# Nanobody variants against a chemoreceptor zinc-binding domain

The starting design is a 115-residue nanobody (VHH) that rests all three CDR loops against a helical surface of its target, a chemoreceptor zinc-binding domain-containing protein from Gammaproteobacteria. None of these binders was made or assayed, so all structures and binding effects are predictions.

Target sequence: MSSIANTIYQAIVNHTHWKKHLHDIIKQGGNPDDFAIEQDQFDNWLKTNAKELSQYEHYSKVVELNRKLHYEAQKIIHLALSGKPTEAKALIEYGSDFEHLSQNLVQNIIAWHDIVIGKKQQQG

Starting design: QLQLVESGGGLVQAGGSMRLSCAASRNIKNFAMGWHRQAPGKQRELVAKIILNRAEYADSVKGRFTISRDNTKNTVYLQMNSLKVEDTAVYYCAAEDSGTLDGYWGQGTQVTVSS

Predicted structure:
């Protein structure tokens, strides 16, 4: 039941929903504020709990990847909603910087979860 | 490319138990794994899902079914207890890559619960 483990788990779930919503915005438009809410929660959690979370080797990498991914997402949304959906699609497709950042973030979050669960089992 | 093969289905009496297995062709650590079922004349429905070490269940099977995974064997299980006739369906293993969001399905295995 670690609150760290719960938050990391929810970050994986929310990341998946967030990516699907971003693809939908490119395809058919939408309100970008709706898809950002859960990533805002994760980002805020990383910032406000930095002292506790920095003990984990994955923390700084997750913070860096999350920041870079949000930057790429903002570029993609701007293109999609300003009449350039083809350019937006190119920035999110296979092989893109966005896709590499997303996969790398997910891999680090999963590895972080494993460490947290292992420490929980050792203490419990 | 991920291949999923279900096994363990068959005929069972109401109140009985059955365990389904889903063998994956490669490592499943990064996948959300799940079981779906389709009863005759009904739409396919999610039965159970496991992401990392956390399971979620449809209300109709909570307390009776347990999903688990063994990443070292690339296998997902569905333990079904206290089976009801209403559980009769083809059960499908499903996977979604958490990074790429690519989805994969098995061929399905028939579970028939007799009264």
């Amino acid at each position: 039941m670690s609150s760290i483990a719960n938050t990391i788990y929810q970050a994986i779930v929310n990341h998946t929903h967030w990516k699907k919503h971003l693809h939908d915005i490119i395809k058919q438009g939408g309100n970008p504020d709706d898809f950002a809410i859960e990533q805002d929660q994760f980002d805020n959690w990383l910032k406000t709990n930095a002292k506790e979370l920095s003990q984990y080797e994955h923390y700084s990498k997750v913070v860096e990847l999350n920041r870079k991914l949000h930057y790429e997402a903002q570029k993609i949304i701007h293109l999609a909603l300003s009449g350039k959906p083809t350019e937006a699609k190119a920035l999110i497709e296979y092989g893109s910087d966005f896709e590499h950042l997303s996969q790398n973030l997910v891999q680090n979050i999963i590895a972080w979860h494993d460490i947290v669960i292992g420490k929980k089992q050792q203490q419990g | 490319q991920l291949q999923l093969v279900e096994s363990g289905g068959g005929l069972v009496q109401a109140g009985g138990s059955m365990r389904l297995s889903c063998a994956a062709s490669r490592n499943i650590k990064n996948f959300a794994m799940g079981w779906h079922r389709q009863a005759p004349g009904k739409q396919r429905e999610l039965v159970a899902k496991i992401i990392l070490n956390r399971a979620e269940y449809a209300d109709s099977v909570k307390g009776r079914f347990t999903i688990s995974r063994d990443n070292t064997k690339n296998t997902v299980y569905l333990q079904m207890n206290s089976l009801k006739v209403e559980d009769t369906a083809v059960y499908y293993c499903a996977a979604e890559d958490s990074g790429t969001l690519d989805g994969y399905w098995g061929q399905g295995t028939q579970v028939t619960v007799s009264s």

Numbering is sequential along each chain and follows no antibody scheme. In CDR1, K29 forms a salt bridge with target D114 and, with N30, lies against target I110. CDR2 gathers I51, L52, R54 and E56 around target Y9, and R54 also hydrogen-bonds to target N6. In CDR3, E96 pairs with target K20, the backbone of G99 bonds to target K19, T100 meets target Q103, and L101 covers target T16, K19 and K20.

Each mutant is built on the running best and compared with it. Mutations always refer to the binder.

## G99I

G99 in CDR3 has no side chain and holds target K19 through a backbone hydrogen bond. Replacing it with isoleucine is predicted to weaken binding. The mutant has no reliable pose to explain why, though a side chain that branches right beside the backbone may suit this loop poorly.

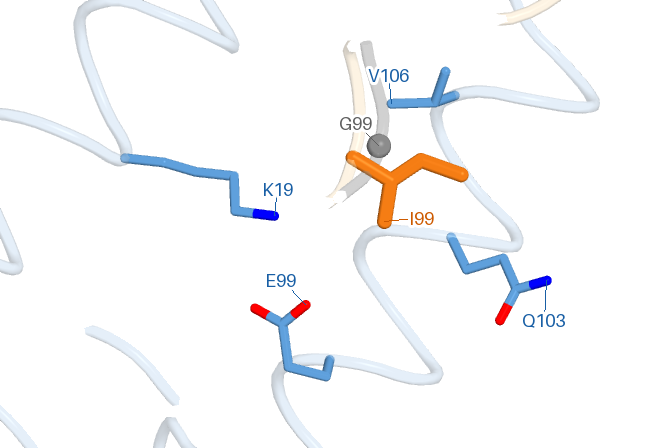
G99I with target K19, E99, Q103 and V106, showing the old residue in gray, the new one in orange and the target's in blue. Throughout, dashed lines are the polar contacts of just the one model drawn; the description keeps to bonds found in a majority of the models.

## E56F

E56F puts an aromatic ring in place of the CDR2 glutamate that hydrogen-bonds to target Y9. The mutant ranks far worse than the start, and its placement is uncertain. Phenylalanine cannot make that bond, but the larger problem may be fitting a rigid ring beside the tyrosine.

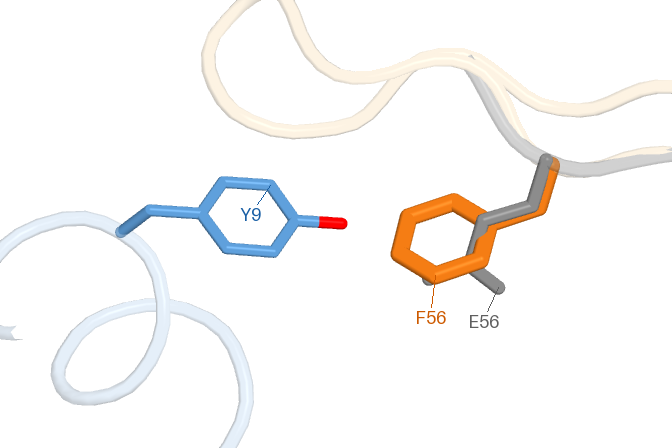
E56F beside target Y9, with the mutant laid onto the starting pose.

## E96I

The salt bridge to target K20 comes from E96 in CDR3, which here becomes isoleucine. Predicted affinity decreases sharply, and no dependable binding mode emerges. A hydrocarbon offers the lysine no countercharge, so losing the ion pair is a likely cause.

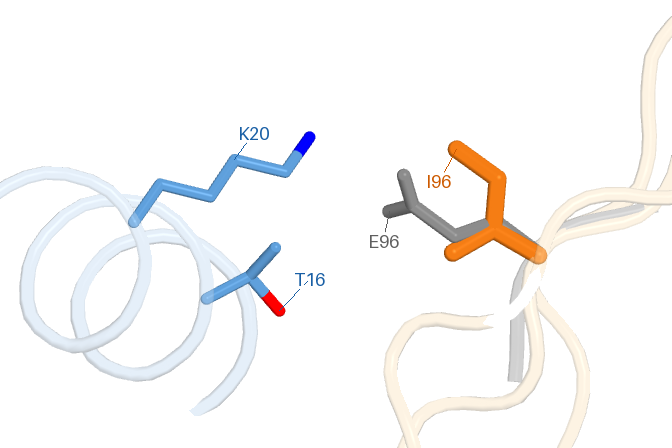
E96I with target T16 and K20, superimposed on the starting pose.

## N30Q and L52W

N30Q lengthens a CDR1 residue lying on target I110, while L52W enlarges the CDR2 leucine among target Y9, I110 and H113. The pair comes out far behind in the prediction and cannot be placed with confidence. Tryptophan may be too big for the leucine's space, but the two effects cannot be separated.

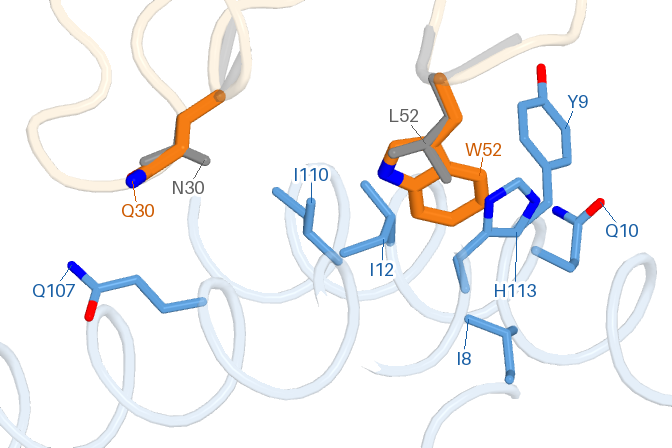
L52W and N30Q laid onto the starting pose, with target residues including Y9, I12, Q107, I110 and H113.

## I51Y

I51 in CDR2 leans on target Y9, and this mutation makes it a tyrosine too. The predicted effect is strongly negative, leaving the start as the running best. With no trustworthy pose to inspect, crowding by the longer, stiffer side chain is only a guess.

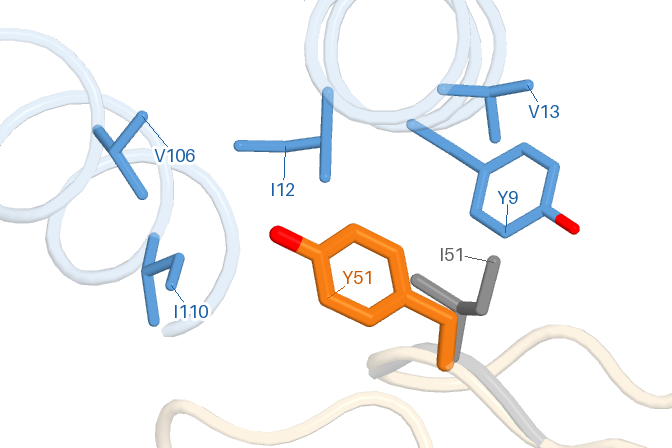
I51Y overlaid on the starting pose, with target Y9, I12, V13, V106 and I110.

## S98L

S98L swaps in leucine for a CDR3 serine that only grazes target I12, T16 and V106. It is predicted to strengthen binding and becomes the running best. L98 settles against target I12, and this largely nonpolar patch probably suits a longer hydrocarbon better than a small hydroxyl.

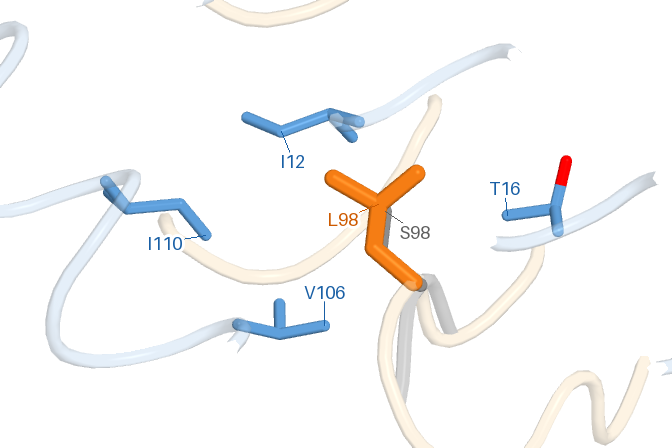
S98L with target I12, T16, V106 and I110.

## N30Y and T100D

N30, against target I110, becomes tyrosine, and T100, against target Q103, becomes aspartate. This mutant ranks better, and both mutations are carried forward.

Y30 spans target Q107 and I110. D100 hydrogen-bonds to target Q103 but also contacts target E99, bringing two negative charges close. The broader ring or the new bond may outweigh that repulsion, though neither mutation can be credited alone.

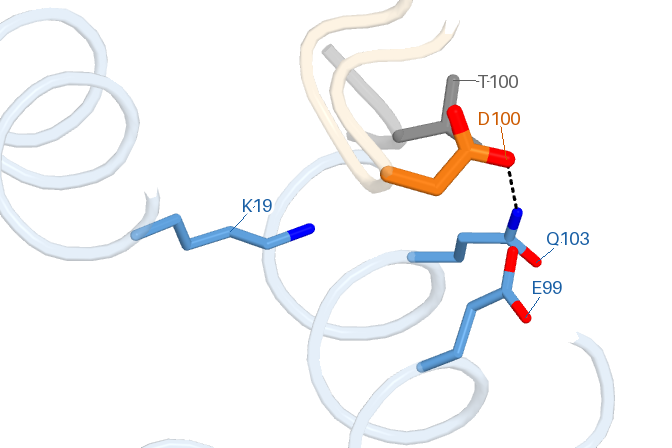
T100D with target K19, E99 and Q103.

## G99L

In the running best, the backbone of G99 hydrogen-bonds to target K19 and S102. With leucine there, predicted affinity increases, and G99L is kept.

L99 retains the bond to K19, though not to S102, and lies across target Q103, V106 and Q107. Elsewhere, binder K29 leaves target I110, and D100 loses both its bond to target Q103 and its close approach to the charge of target E99. The added packing plausibly drives the gain. Leucine branches farther from the backbone than isoleucine, which may explain the contrast with G99I, although the backgrounds differ.

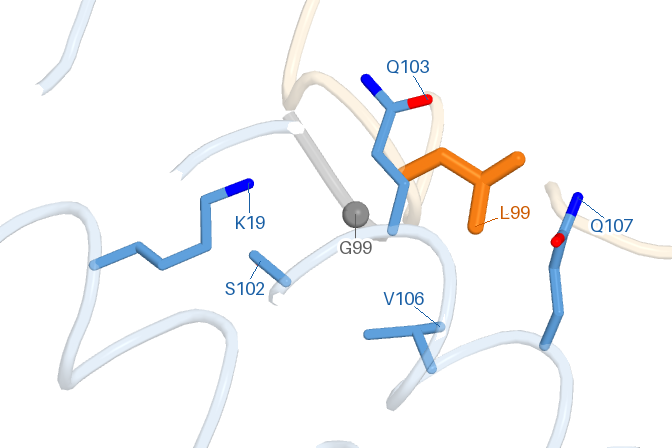
G99L with target K19, S102, Q103, V106 and Q107.

## I51Y on the updated design

I51 still rests on target Y9 when tyrosine is tried again, now alongside the altered CDR1 and CDR3. The mutant ranks far worse than the running best. Y51 reaches target V13 as well as Y9, so the contacts do not explain the loss. The same result in two backgrounds suggests that tyrosine fits this site poorly.

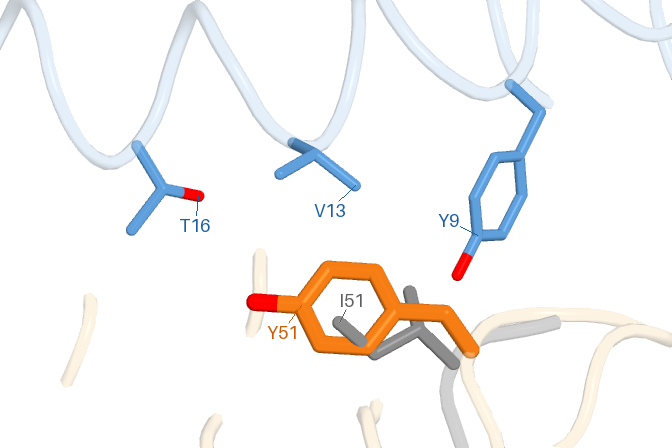
I51Y with target Y9, V13 and T16.

## L99F

L99F gives an aromatic side chain to the position covering target Q103, V106 and Q107. It is predicted to weaken binding greatly. F99 touches the same residues and keeps the backbone bond to target K19, leaving no obvious cause. A flat ring may follow the helix surface less well than leucine.

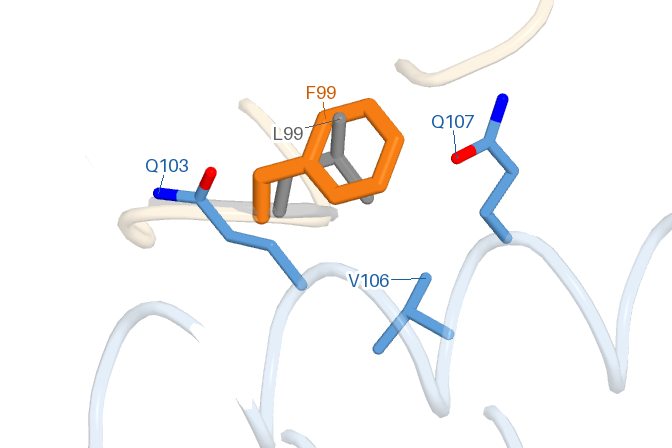
L99F with target Q103, V106 and Q107.

## L52M

Methionine replaces L52, which now sits against target I12, I110 and H113. Predicted affinity is essentially unchanged, and leucine stays.

M52 trades target I110 for Y9 while keeping the other partners. Binder E56 regains its hydrogen bond to target Y9, and R54 stops packing against target N6. These gains and losses may cancel, as is plausible for a flexible nonpolar residue of similar size.

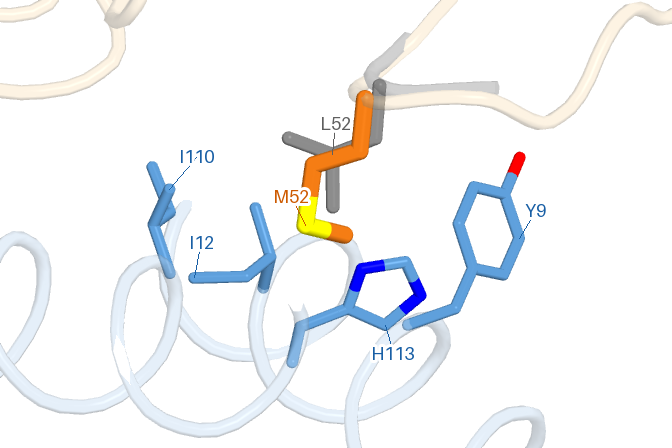
L52M with target Y9, I12, I110 and H113.

## E56D

E56D shortens a glutamate that only brushes target Y9 in the running best. The two designs come out level in the prediction, so the mutation is not kept. D56 is similarly marginal to the interface, suggesting that the acid's length matters little.

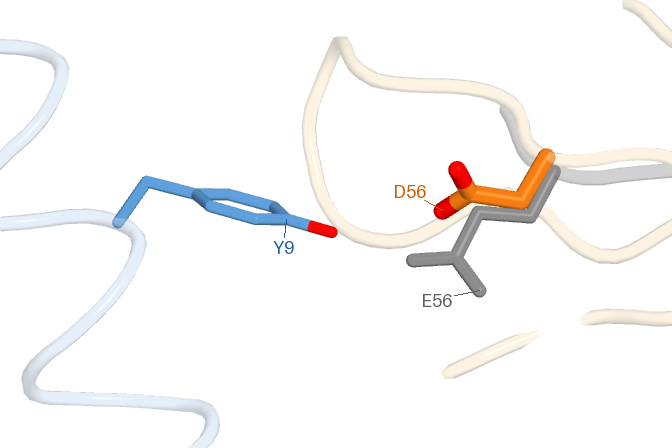
E56D beside target Y9.

## E56I

Isoleucine removes the charge from the same residue at the fringe of target Y9. The predicted effect is neutral, and E56 remains. I56 makes no persistent contact with the target, so the acid appears dispensable in this design. That points to the ring as the likelier trouble in E56F, although that mutant was built on the start.

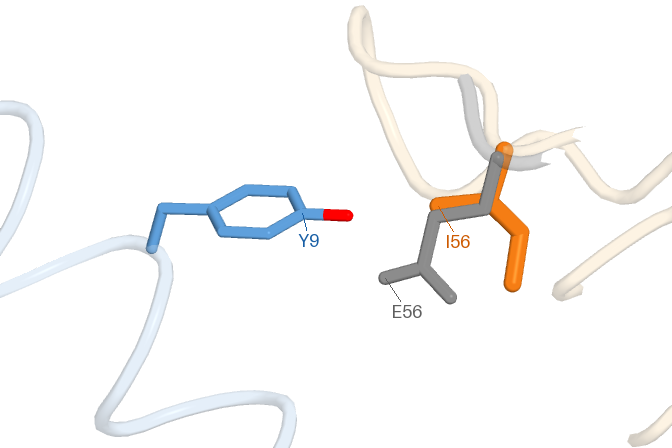
E56I beside target Y9.

## Y30N and L98D

Y30N restores asparagine where tyrosine covers target Q107 and I110. L98D puts an acid in place of a leucine that by now only skims target I12, T16, V106 and I110. Together they decrease predicted affinity steeply, and the pose becomes unreliable. A charge in that nonpolar patch would be costly to strip of water, and losing the ring may add to the penalty, but their shares are unknown.

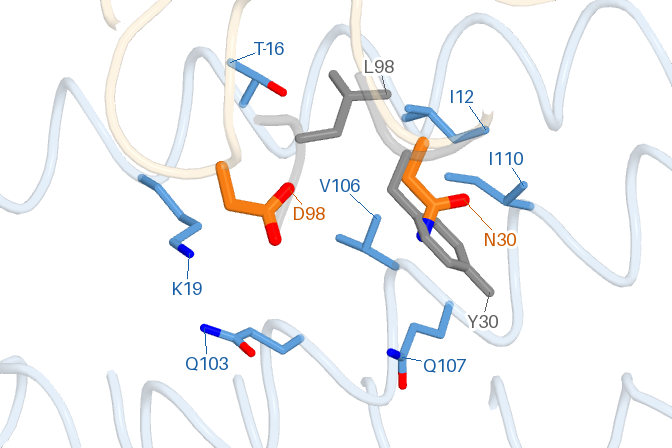
L98D and Y30N laid onto the earlier design's pose, with target residues including I12, T16, V106, Q107 and I110.

## L99I

L99, lying over target Q103, V106 and Q107, is changed to its isomer isoleucine. The mutant comes out behind in the prediction. I99 keeps the backbone bond to target K19 and still meets Q103 and V106, but no longer reaches Q107. Together with G99I, this suggests that the position of the branch matters here.

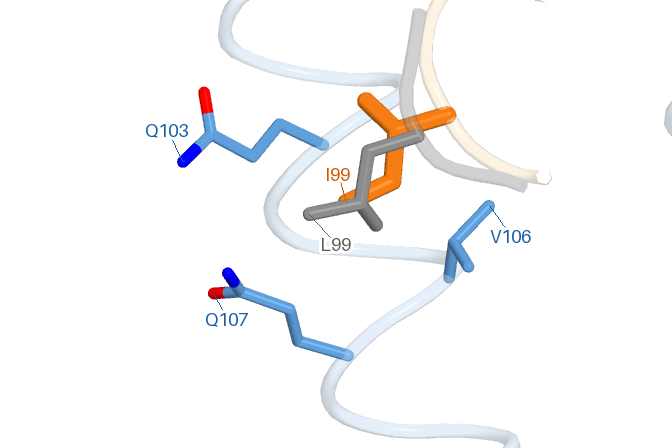
L99I with target Q103, V106 and Q107.

## Y30H and N53I

Y30H places a smaller ring at the contact with target Q107 and I110. N53I changes a CDR2 asparagine in glancing contact with target H113 and I117. The combination ranks worse. H30 holds only I110, while I53 lies against target M1 and H113. Losing Q107 could be responsible, but so could the isoleucine, since neither mutation is tried alone.

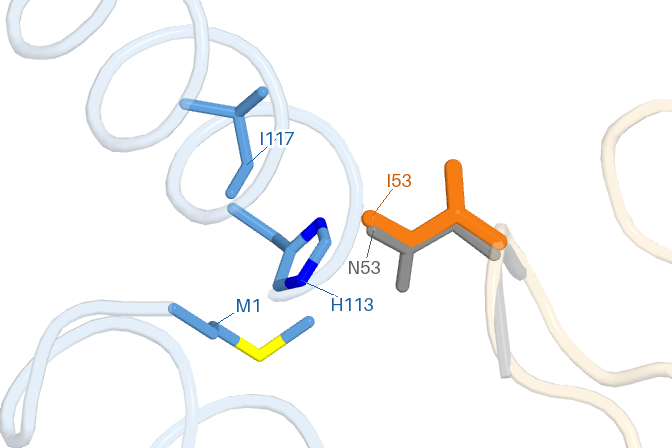
N53I with target M1, H113 and I117.

## N53D

N53D adds a negative charge, with little change of shape, at the edge of target H113 and I117. The mutant ranks about the same as the running best and is set aside. D53 has the same faint contacts, so it is probably too peripheral for its charge to count.

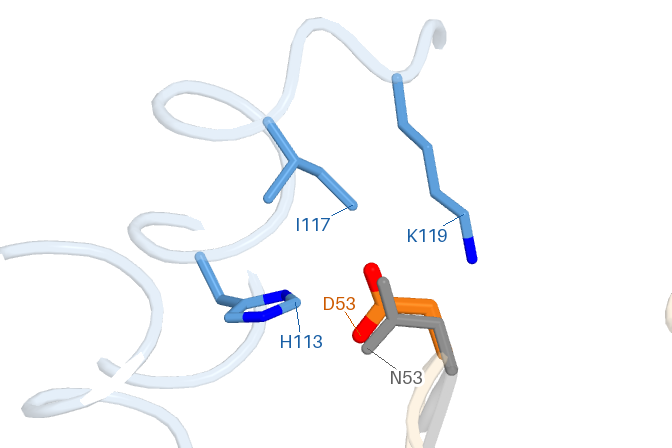
N53D with target H113, I117 and K119.

## I51L

I51L moves the branch in the side chain resting on target Y9. Predicted binding holds steady, and isoleucine is retained. L51 keeps that contact, suggesting that either aliphatic shape fits where tyrosine does not.

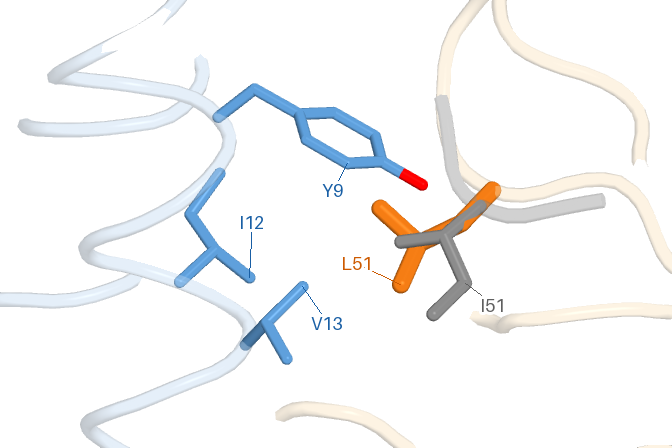
I51L with target Y9, I12 and V13.

## The design with N30Y, S98L, G99L and T100D

The best design overall carries these four mutations. It ranks far better than the start, and its interface is predicted with confidence.

Final design: QLQLVESGGGLVQAGGSMRLSCAASRNIKYFAMGWHRQAPGKQRELVAKIILNRAEYADSVKGRFTISRDNTKNTVYLQMNSLKVEDTAVYYCAAEDLLDLDGYWGQGTQVTVSS

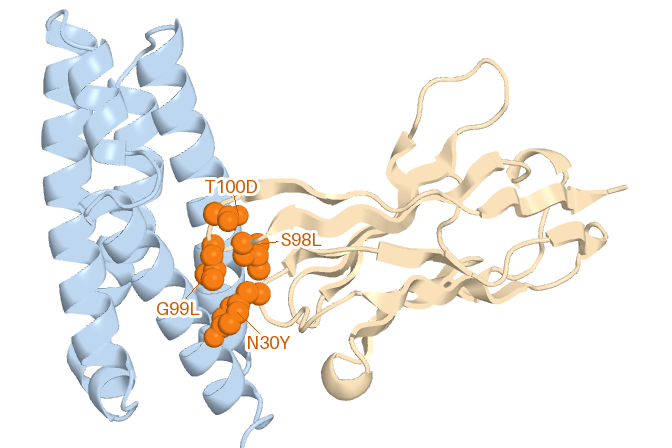
The whole final complex, with the target pale blue, the binder pale orange and the side chains that differ from the start as orange spheres.

## What this target wants from a binder

The predictions favor medium-sized nonpolar side chains laid against the target's helices. In CDR3, that means leucine at 98, near target I12, and at 99, across target Q103, V106 and Q107. In CDR2, position 51 takes isoleucine or leucine against target Y9, and 52 takes leucine or methionine against target I12 and H113. Y30 and D100 are favored as a pair, with the tyrosine covering target Q107 and I110.

Among polar contacts, the predictions support keeping E96 opposite target K20. Binder K29, R54 and L101 also carry the modelled interface, but are never varied. There is more freedom at the rim, where 53 accepts aspartate and 56 accepts aspartate or isoleucine.

The predictions disfavor tyrosine at 51, phenylalanine at 56 or 99, and isoleucine at 96 or 99. Tryptophan at 52 and aspartate at 98 are suspect too, although each appears only in a double mutant. On this surface, matching shape appears to count for more than adding bulk or contacts.